# Tuning a nanobody against a mannitol transporter subunit

The target is subunit IIA of the bacterial PTS mannitol transporter, part of a phosphate relay that drives sugar uptake. The binding site combines helical surface with neighboring loops, mixing hydrophobic and charged side chains.

Target sequence: MLKNLLNTEVVQVVEQVKDWREAVAISCRPLIENGSIEPRYVDAIYHSHDTIGPYYVVGPGIAMPHARPEEGANKLSLALTLIPSGVNFDADENDPVKLLIVLAATDSTSHIEAISQLAKLFDNEKDIQAILTAKTTQDILSVIARY

Starting nanobody: QVQLQESGGGLVQAGGSLRLSCAASGGRFAPPGRAWFRQAPGKAREFAAGITKHDGSTDYEDSVKGRFTISRDNAKNTMYLQMNSLKPEDTAVYYCAAGLPPPFLDPSDEEQYLYWGKGTQVTVSS

Predicted complex (target, then binder):
């Protein structure tokens, strides 16, 4: 259930960032602060992006930054960051990205389960538009509460 | 949700070739990993080939390696499976699937693929 993984500590609205690296770093920060991931998890995302491209941009305006469990994921966790100004991730037609959902999972089963729940949200156009146009974290959490 | 549509199946003589296509359309969540699975009559569905969108990395089941080539045209949002030197054992329904790409999932793991096409029949006669 997404509502069990996305709470006030890990949901934020950030008006703008300078680039995709800052977007990823800001999105990961709550998870580092609560011990869900280690700082090297961010480095792993950067390395994979630099090596194989923006593999985690999963649709128009939506990114799901993630790395391997052994690269610093301590528990199943999500963080959600909305950036209304958008930021380019070198993702062609999917740019600009406005919604980042960082995913950390300790095993493949938990990873697949979390992605399946996120897919239900993203496939609900009304709900995803409500998130993409939200002004506050409370607006976002109201949508998440139904998942 | 994203919709996947296979085409290009049919009847072909052993030693022949076919090219399957998988067009993706719609959906906001469109994870970029792509794969072909196949299911022969009376058998479990099995992985045949997979590809990532960005670096073009490919993986093949041993029984098709060297004969099948997976490729992708990002401009058309379409994946292909070029099947050469076809054998009667290649007779199956071929499904395209979409899911999150590596870096850490086994491309042959069927559970990582969230979206599936309805399949296209390939029949290889002797």
């Amino acid at each position: 259930m997404l509502k069990n993984l996305l709470n006030t500590e890990v949901v934020q609205v950030v008006e703008q960032v300078k680039d995709w690296r800052e977007a990823v770093a800001i999105s990961c920060r709550p998870l580092i602060e609560n011990g869900s991931i280690e700082p090297r998890y961010v480095d792993a995302i950067y390395h994979s992006h630099d090596t194989i491209g923006p593999y985690y941009v999963v649709g128009p305006g939506i990114a799901m930054p993630h790395a391997r469990p052994e690269e610093g994921a301590n528990k199943l966790s999500l963080a959600l960051t909305l950036i209304p100004s958008g930021v380019n991730f070198d993702a062609d037609e999917n740019d600009p990205v406005k919604l980042l959902i960082v995913l950390a999972a300790t095993d493949s089963t938990s990873h697949i389960e979390a992605i399946s729940q996120l897919a239900k949200l993203f496939d609900n156009e009304k709900d995803i538009q409500a998130i993409l146009t939200a002004k506050t974290t409370q607006d976002i959490l109201s949508v998440i509460a139904r998942y | 949700q994203v919709q996947l549509q296979e085409s290009g199946g049919g009847l072909v003589q052993a030693g022949g070739s076919l090219r399957l296509s998988c067009a993706a359309s719609g959906g906001r969540f469109a994870p970029p990993g792509r794969a072909w699975f196949r299911q022969a009559p009376g058998k479990a569905r099995e992985f045949a080939a997979g590809i990532t969108k960005h670096d073009g990395s490919t993986d093949y089941e041993d029984s098709v390696k060297g004969r099948f080539t997976i490729s992708r045209d990002n401009a058309k949002n379409t994946m292909y499976l070029q099947m050469n030197s076809l054998k009667p054992e290649d007779t199956a329904v071929y499904y395209c699937a979409a899911g999150l790409p590596p870096p850490f999932l086994d491309p042959s793991d069927e559970e990582q693929y969230l979206y599936w096409g309805k399949g296209t029949q390939v029949t290889v006669s002797s």

Numbering runs sequentially along each chain, without an antibody scheme. All structures and binding effects here are computed, not measured.

At the start, the nanobody's CDR1 lies against target V58, I62 and F122. CDR2 meets target I52, Y55 and E93, while CDR3 spans target H66 to R68 and the helix bearing H111 and I115. Each step mutates the working design, the best nanobody so far, and is compared with it.

## Step 1: P102L + D109E

If P102L + D109E is made, binding is likely to be comparable. The old CDR3 residues only graze target Y55 and I112, and neither replacement holds a steady contact. Binder L105 picks up target I112, but the working design stays unchanged.

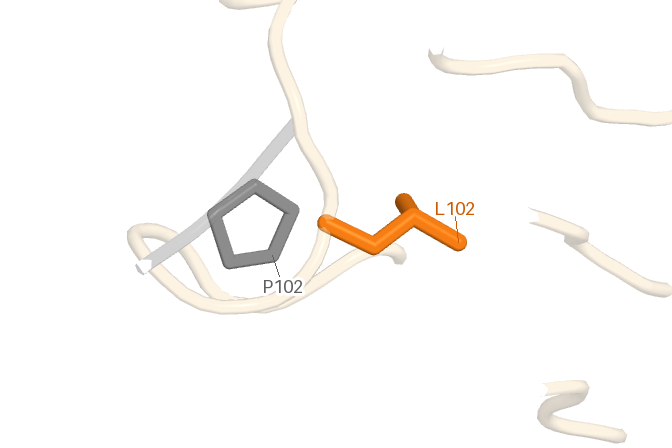
P102L, with the old side chain gray and the new one orange; target residues, blue in these close-ups, are too distant to appear here. Throughout, dashed lines are the polar contacts of just the one model drawn; only those that persist from model to model count as bonds in the text.

## Step 2: R28Y

With R28Y in place, the binder is predicted to match the working design. Tyrosine gives up the salt bridge to target E125 but hydrogen-bonds to target Q129 and adds packing on P60 and L132. The trade appears even, and arginine stays.

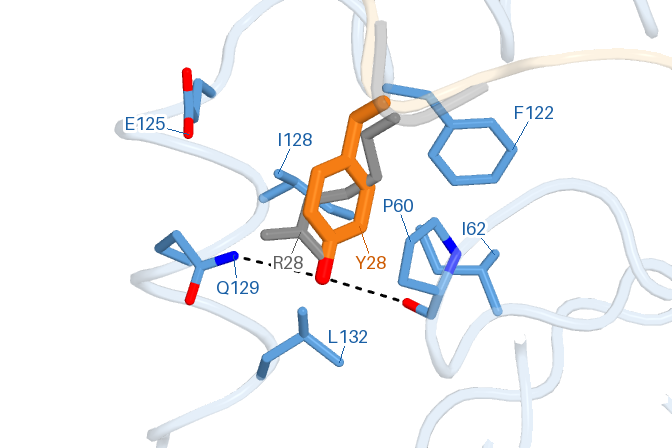
R28Y beside target P60, I62, E125, Q129 and L132.

## Step 3: L100I

In this binder, L100I does not alter predicted binding. Leucine rests on target I115, and isoleucine also reaches V58 and M64. Either seems to suit this hydrophobic patch, and the mutation is set aside.

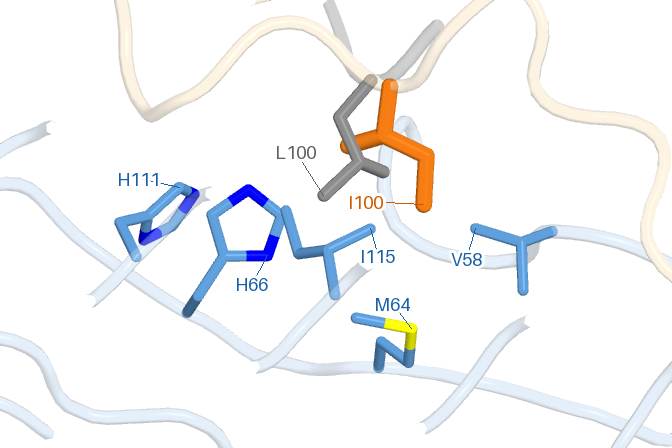
L100I among target V58, M64 and I115.

## Step 4: A30R

If A30R is made, binding is likely to be better. The backbone hydrogen bond with target V58 survives, and arginine's long side chain adds packing on target P60. Binder R28 also settles against target F122. No salt bridge appears, so the benefit may come from a closer CDR1 fit. A30R joins the working design.

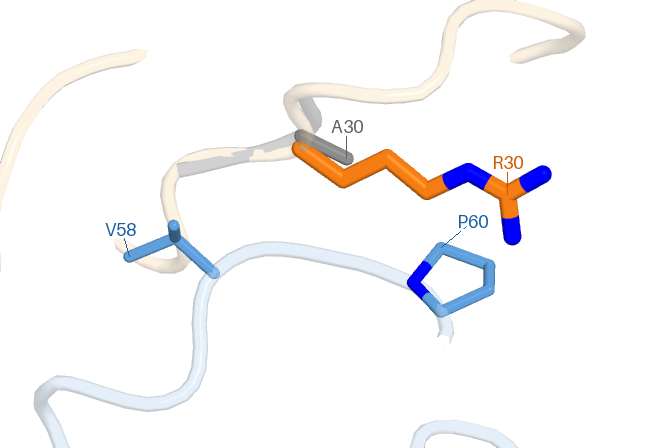
A30R next to target V58 and P60.

## Step 5: P31N + L100I

With P31N + L100I in place, the binder is predicted to underperform the working design. Asparagine loses proline's light touch on target V58, and residue 100 moves from target I115 to V58. The salt bridge from binder K53 to target E93 also breaks. Since L100I was neutral earlier, suspicion falls on losing the proline, whose rigid ring may shape CDR1. Both are dropped.

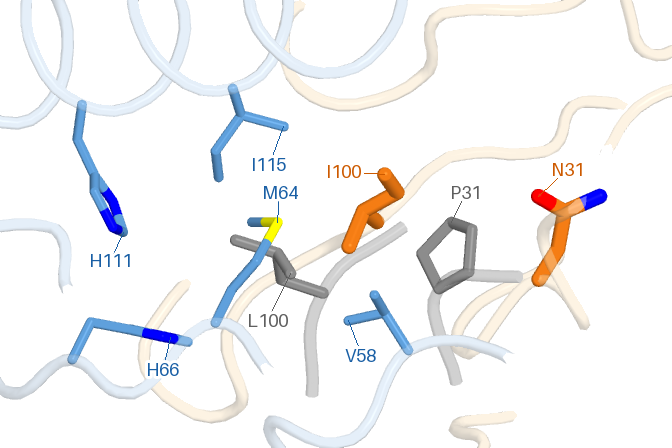
L100I and P31N, with target V58, M64 and I115.

## Step 6: P102L

In this binder, P102L leaves expected binding about the same. Leucine packs on target H66, H111 and I115, where proline has no steady contact. However, binder R28 leaves target F122 and binder F104 leaves target Y55, perhaps cancelling the gain. Proline stays.

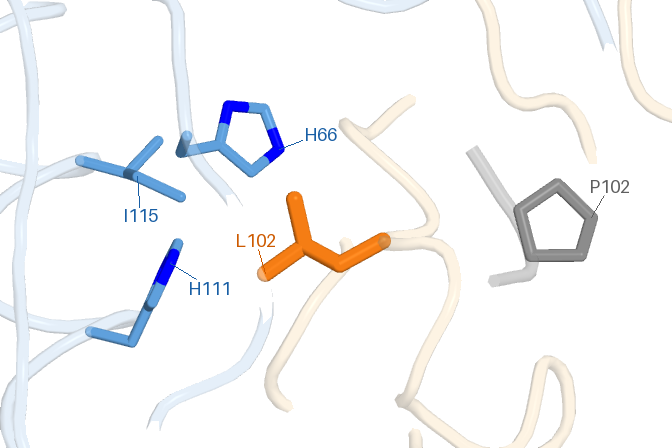
P102L near target H66, H111 and I115, with the old binder laid onto the new pose.

## Step 7: F29L + P103I

If F29L + P103I is made, binding is likely to improve. The smaller L29 keeps target V58 and F122 but lets go of I115 and A119. Isoleucine at 103 spreads over target S48, I52, Y55 and H66 to R68, and its backbone hydrogen bond switches from R68 to H66. Unlike proline, it has a backbone NH to donate. That makes P103I an appealing explanation, though neither mutation is tested alone. Both are carried forward.

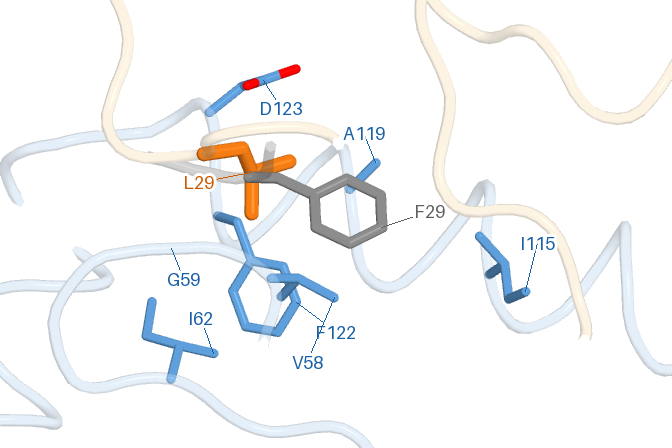
F29L facing target V58, I115, A119 and F122.

## Step 8: D55F + Y115H

With D55F + Y115H in place, the binder is predicted to fall far below the working design. Beforehand, binder D55 brushes target I52, and binder Y115 packs against and hydrogen-bonds to target D123. Histidine may be too short for that bond, but the mutant yields no reliable bound structure, so the cause is unresolved. The pair is discarded.

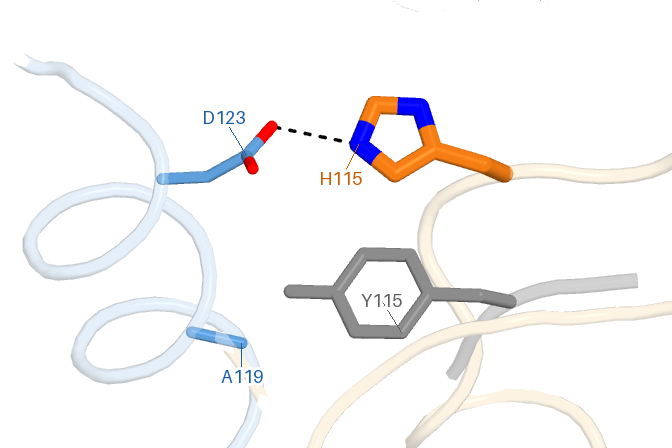
Y115H near target A119 and D123.

## Step 9: F104S

In this binder, F104S reduces predicted binding. Phenylalanine covers target R68, P69, S108 and H111, whereas serine only skims R68. Binder I103 also loses its backbone bond to target H66. The ring probably both fills this surface and steadies the loop, and it stays.

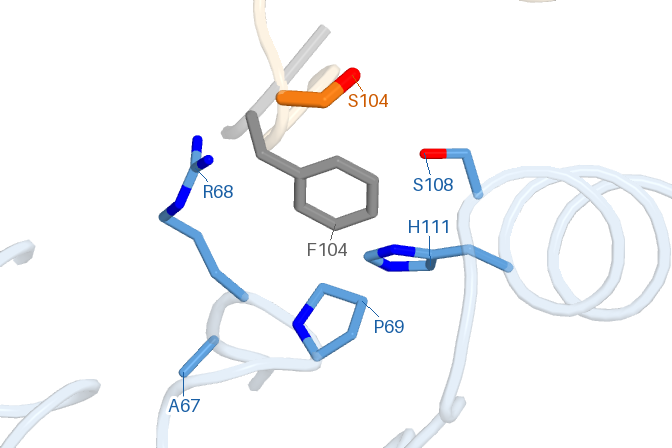
F104S amid target R68, P69, S108 and H111.

## Step 10: R28S + L105F

If R28S + L105F is made, binding is likely to be similar. Serine forfeits arginine's bonds to target E125 and Q129 but hydrogen-bonds to the backbone of target F122, while binder G27's backbone picks up E125. Phenylalanine at 105 loses leucine's contact with target I112. New contacts may offset the losses, and neither mutation is kept.

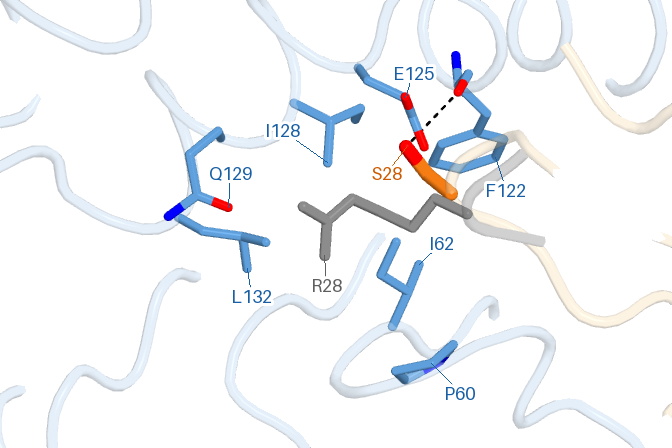
R28S alongside target F122, E125, I128 and Q129.

## Step 11: L100I + L105M

With L100I + L105M in place, the binder is predicted to outperform the working design. Residue 100 still packs on target V58 and I115. Flexible methionine keeps leucine's contact with target I112 and extends to S108, while binder P102 shifts from target I115 to I112. The earlier neutral result for L100I hints that methionine matters, but the background has since changed. Both enter the working design.

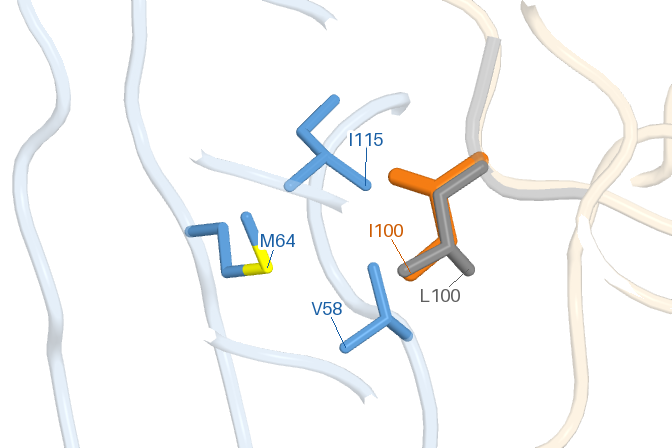
L100I against target V58, M64 and I115.

## Step 12: L114I

In this binder, L114I makes little difference to expected binding. Packing slides along the target helix from I115 and S116 to A119, apparently an even exchange. Leucine remains.

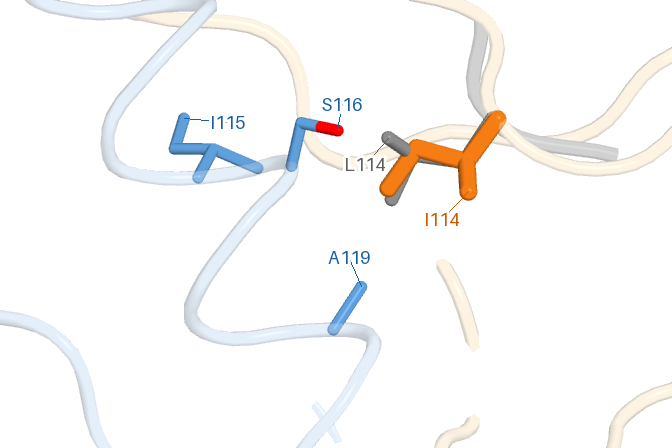
L114I beside target I115, S116 and A119.

## Step 13: F104L

If F104L is made, binding is likely to be poorer. Leucine holds target R68 and P69 but misses S108 and H111, and binder I103 again loses its backbone bond to target H66. Hydrophobicity alone seems insufficient without the ring's breadth, so phenylalanine stays.

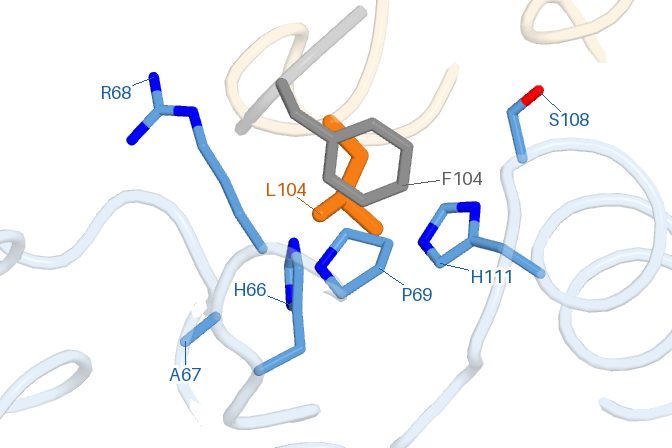
F104L among target R68, P69, S108 and H111.

## Step 14: Q112W

With Q112W in place, the binder is predicted to trail the working design badly. Glutamine only grazes target I112, while tryptophan packs on target S108, H111 and I112. Yet binder P102 loses target I112, binder H54 loses target I52, and the salt bridge to target E93 breaks. The bulky ring may push the nanobody out of position, and it is rejected.

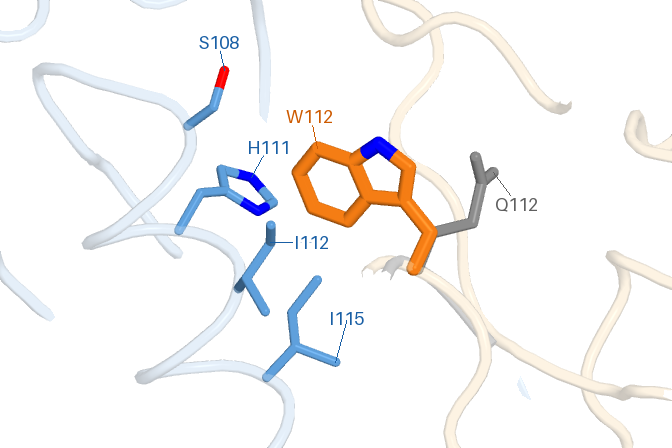
Q112W against target S108, H111 and I112.

## Step 15: I103W + Q112I

In this binder, I103W + Q112I sharply reduces predicted binding. Tryptophan retains target I52, Y55 and R68 but loses both packing and backbone bonding with H66. The new isoleucine packs on target I112, and the salt bridge to target E93 disappears again. Either mutation could be responsible, and neither is kept.

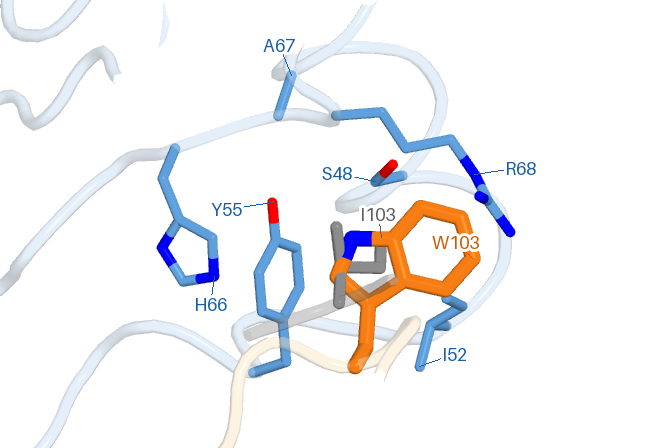
I103W near target I52, Y55, H66 and R68.

## Step 16: P31Y

If P31Y is made, binding is likely to be much poorer. Tyrosine packs on target V58 and A119, going beyond proline's faint contact. But CDR1 rearranges: binder R30 moves onto target F122, and binder R28 loses target I62 and the E125 salt bridge. This fits a structural role for proline, which stays.

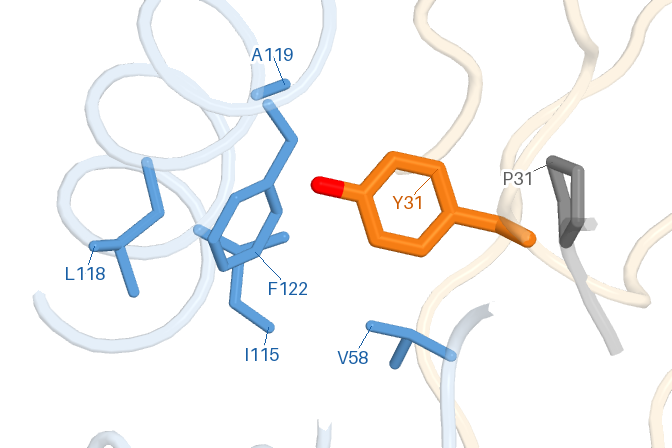
P31Y facing target V58, A119 and F122.

## Step 17: P31L + F104I

With P31L + F104I in place, the binder is predicted to do far worse than the working design. Leucine finds no steady contact, and isoleucine keeps only target H111 from phenylalanine's footprint. The salt bridge to target E93 is lost too. Both positions were sensitive earlier, so both may contribute, and the pair is dropped.

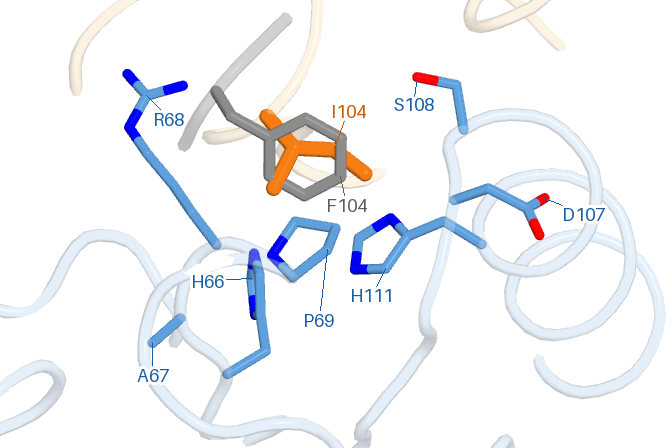
F104I beside target R68, P69, S108 and H111.

## The resulting nanobody

The best design comes from step 11 and carries F29L + A30R + L100I + P103I + L105M. It is predicted to bind far better than the starting nanobody, with a confidently modelled interface.

Final sequence: QVQLQESGGGLVQAGGSLRLSCAASGGRLRPPGRAWFRQAPGKAREFAAGITKHDGSTDYEDSVKGRFTISRDNAKNTMYLQMNSLKPEDTAVYYCAAGIPPIFMDPSDEEQYLYWGKGTQVTVSS

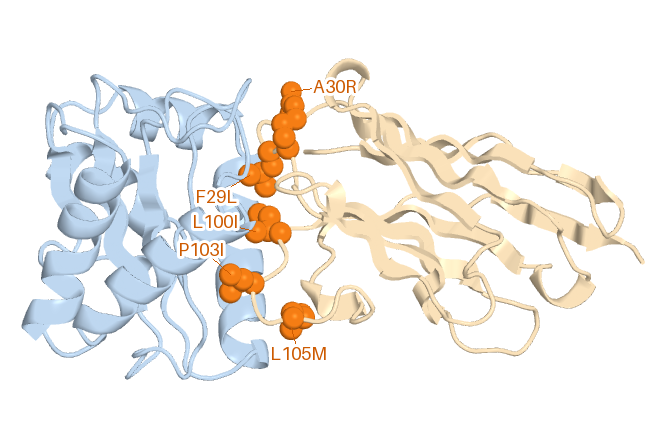
The final complex, with the target pale blue, the binder pale orange and side chains that differ from the start as orange spheres.

## What this target wants

In CDR3, the predictions favor aliphatic side chains around an aromatic anchor. Binder F104 spans target R68, P69, S108 and H111, and smaller replacements fare worse. Next to it, binder I103 covers target I52 and Y55 and bonds to H66 through its backbone. Leucine or isoleucine at binder 100 suits target V58 and I115, and methionine at 105 fits against target S108 and I112.

In CDR1, they favor a hydrophobic residue at 29 against target V58 and F122, arginine at 30 with its backbone bonded to target V58, and proline at 31. Position 28 is more forgiving. The best design also keeps binder K53 paired with target E93, a bridge missing from several poorer variants, and binder Y115 bonded to target D123.

The predictions argue against replacing binder P31, shrinking F104 or putting tryptophan at 112, and against the pairs D55F + Y115H and I103W + Q112I. Extra packing on this target seems to be a poor bargain when a bulky side chain dislodges the contacts around it.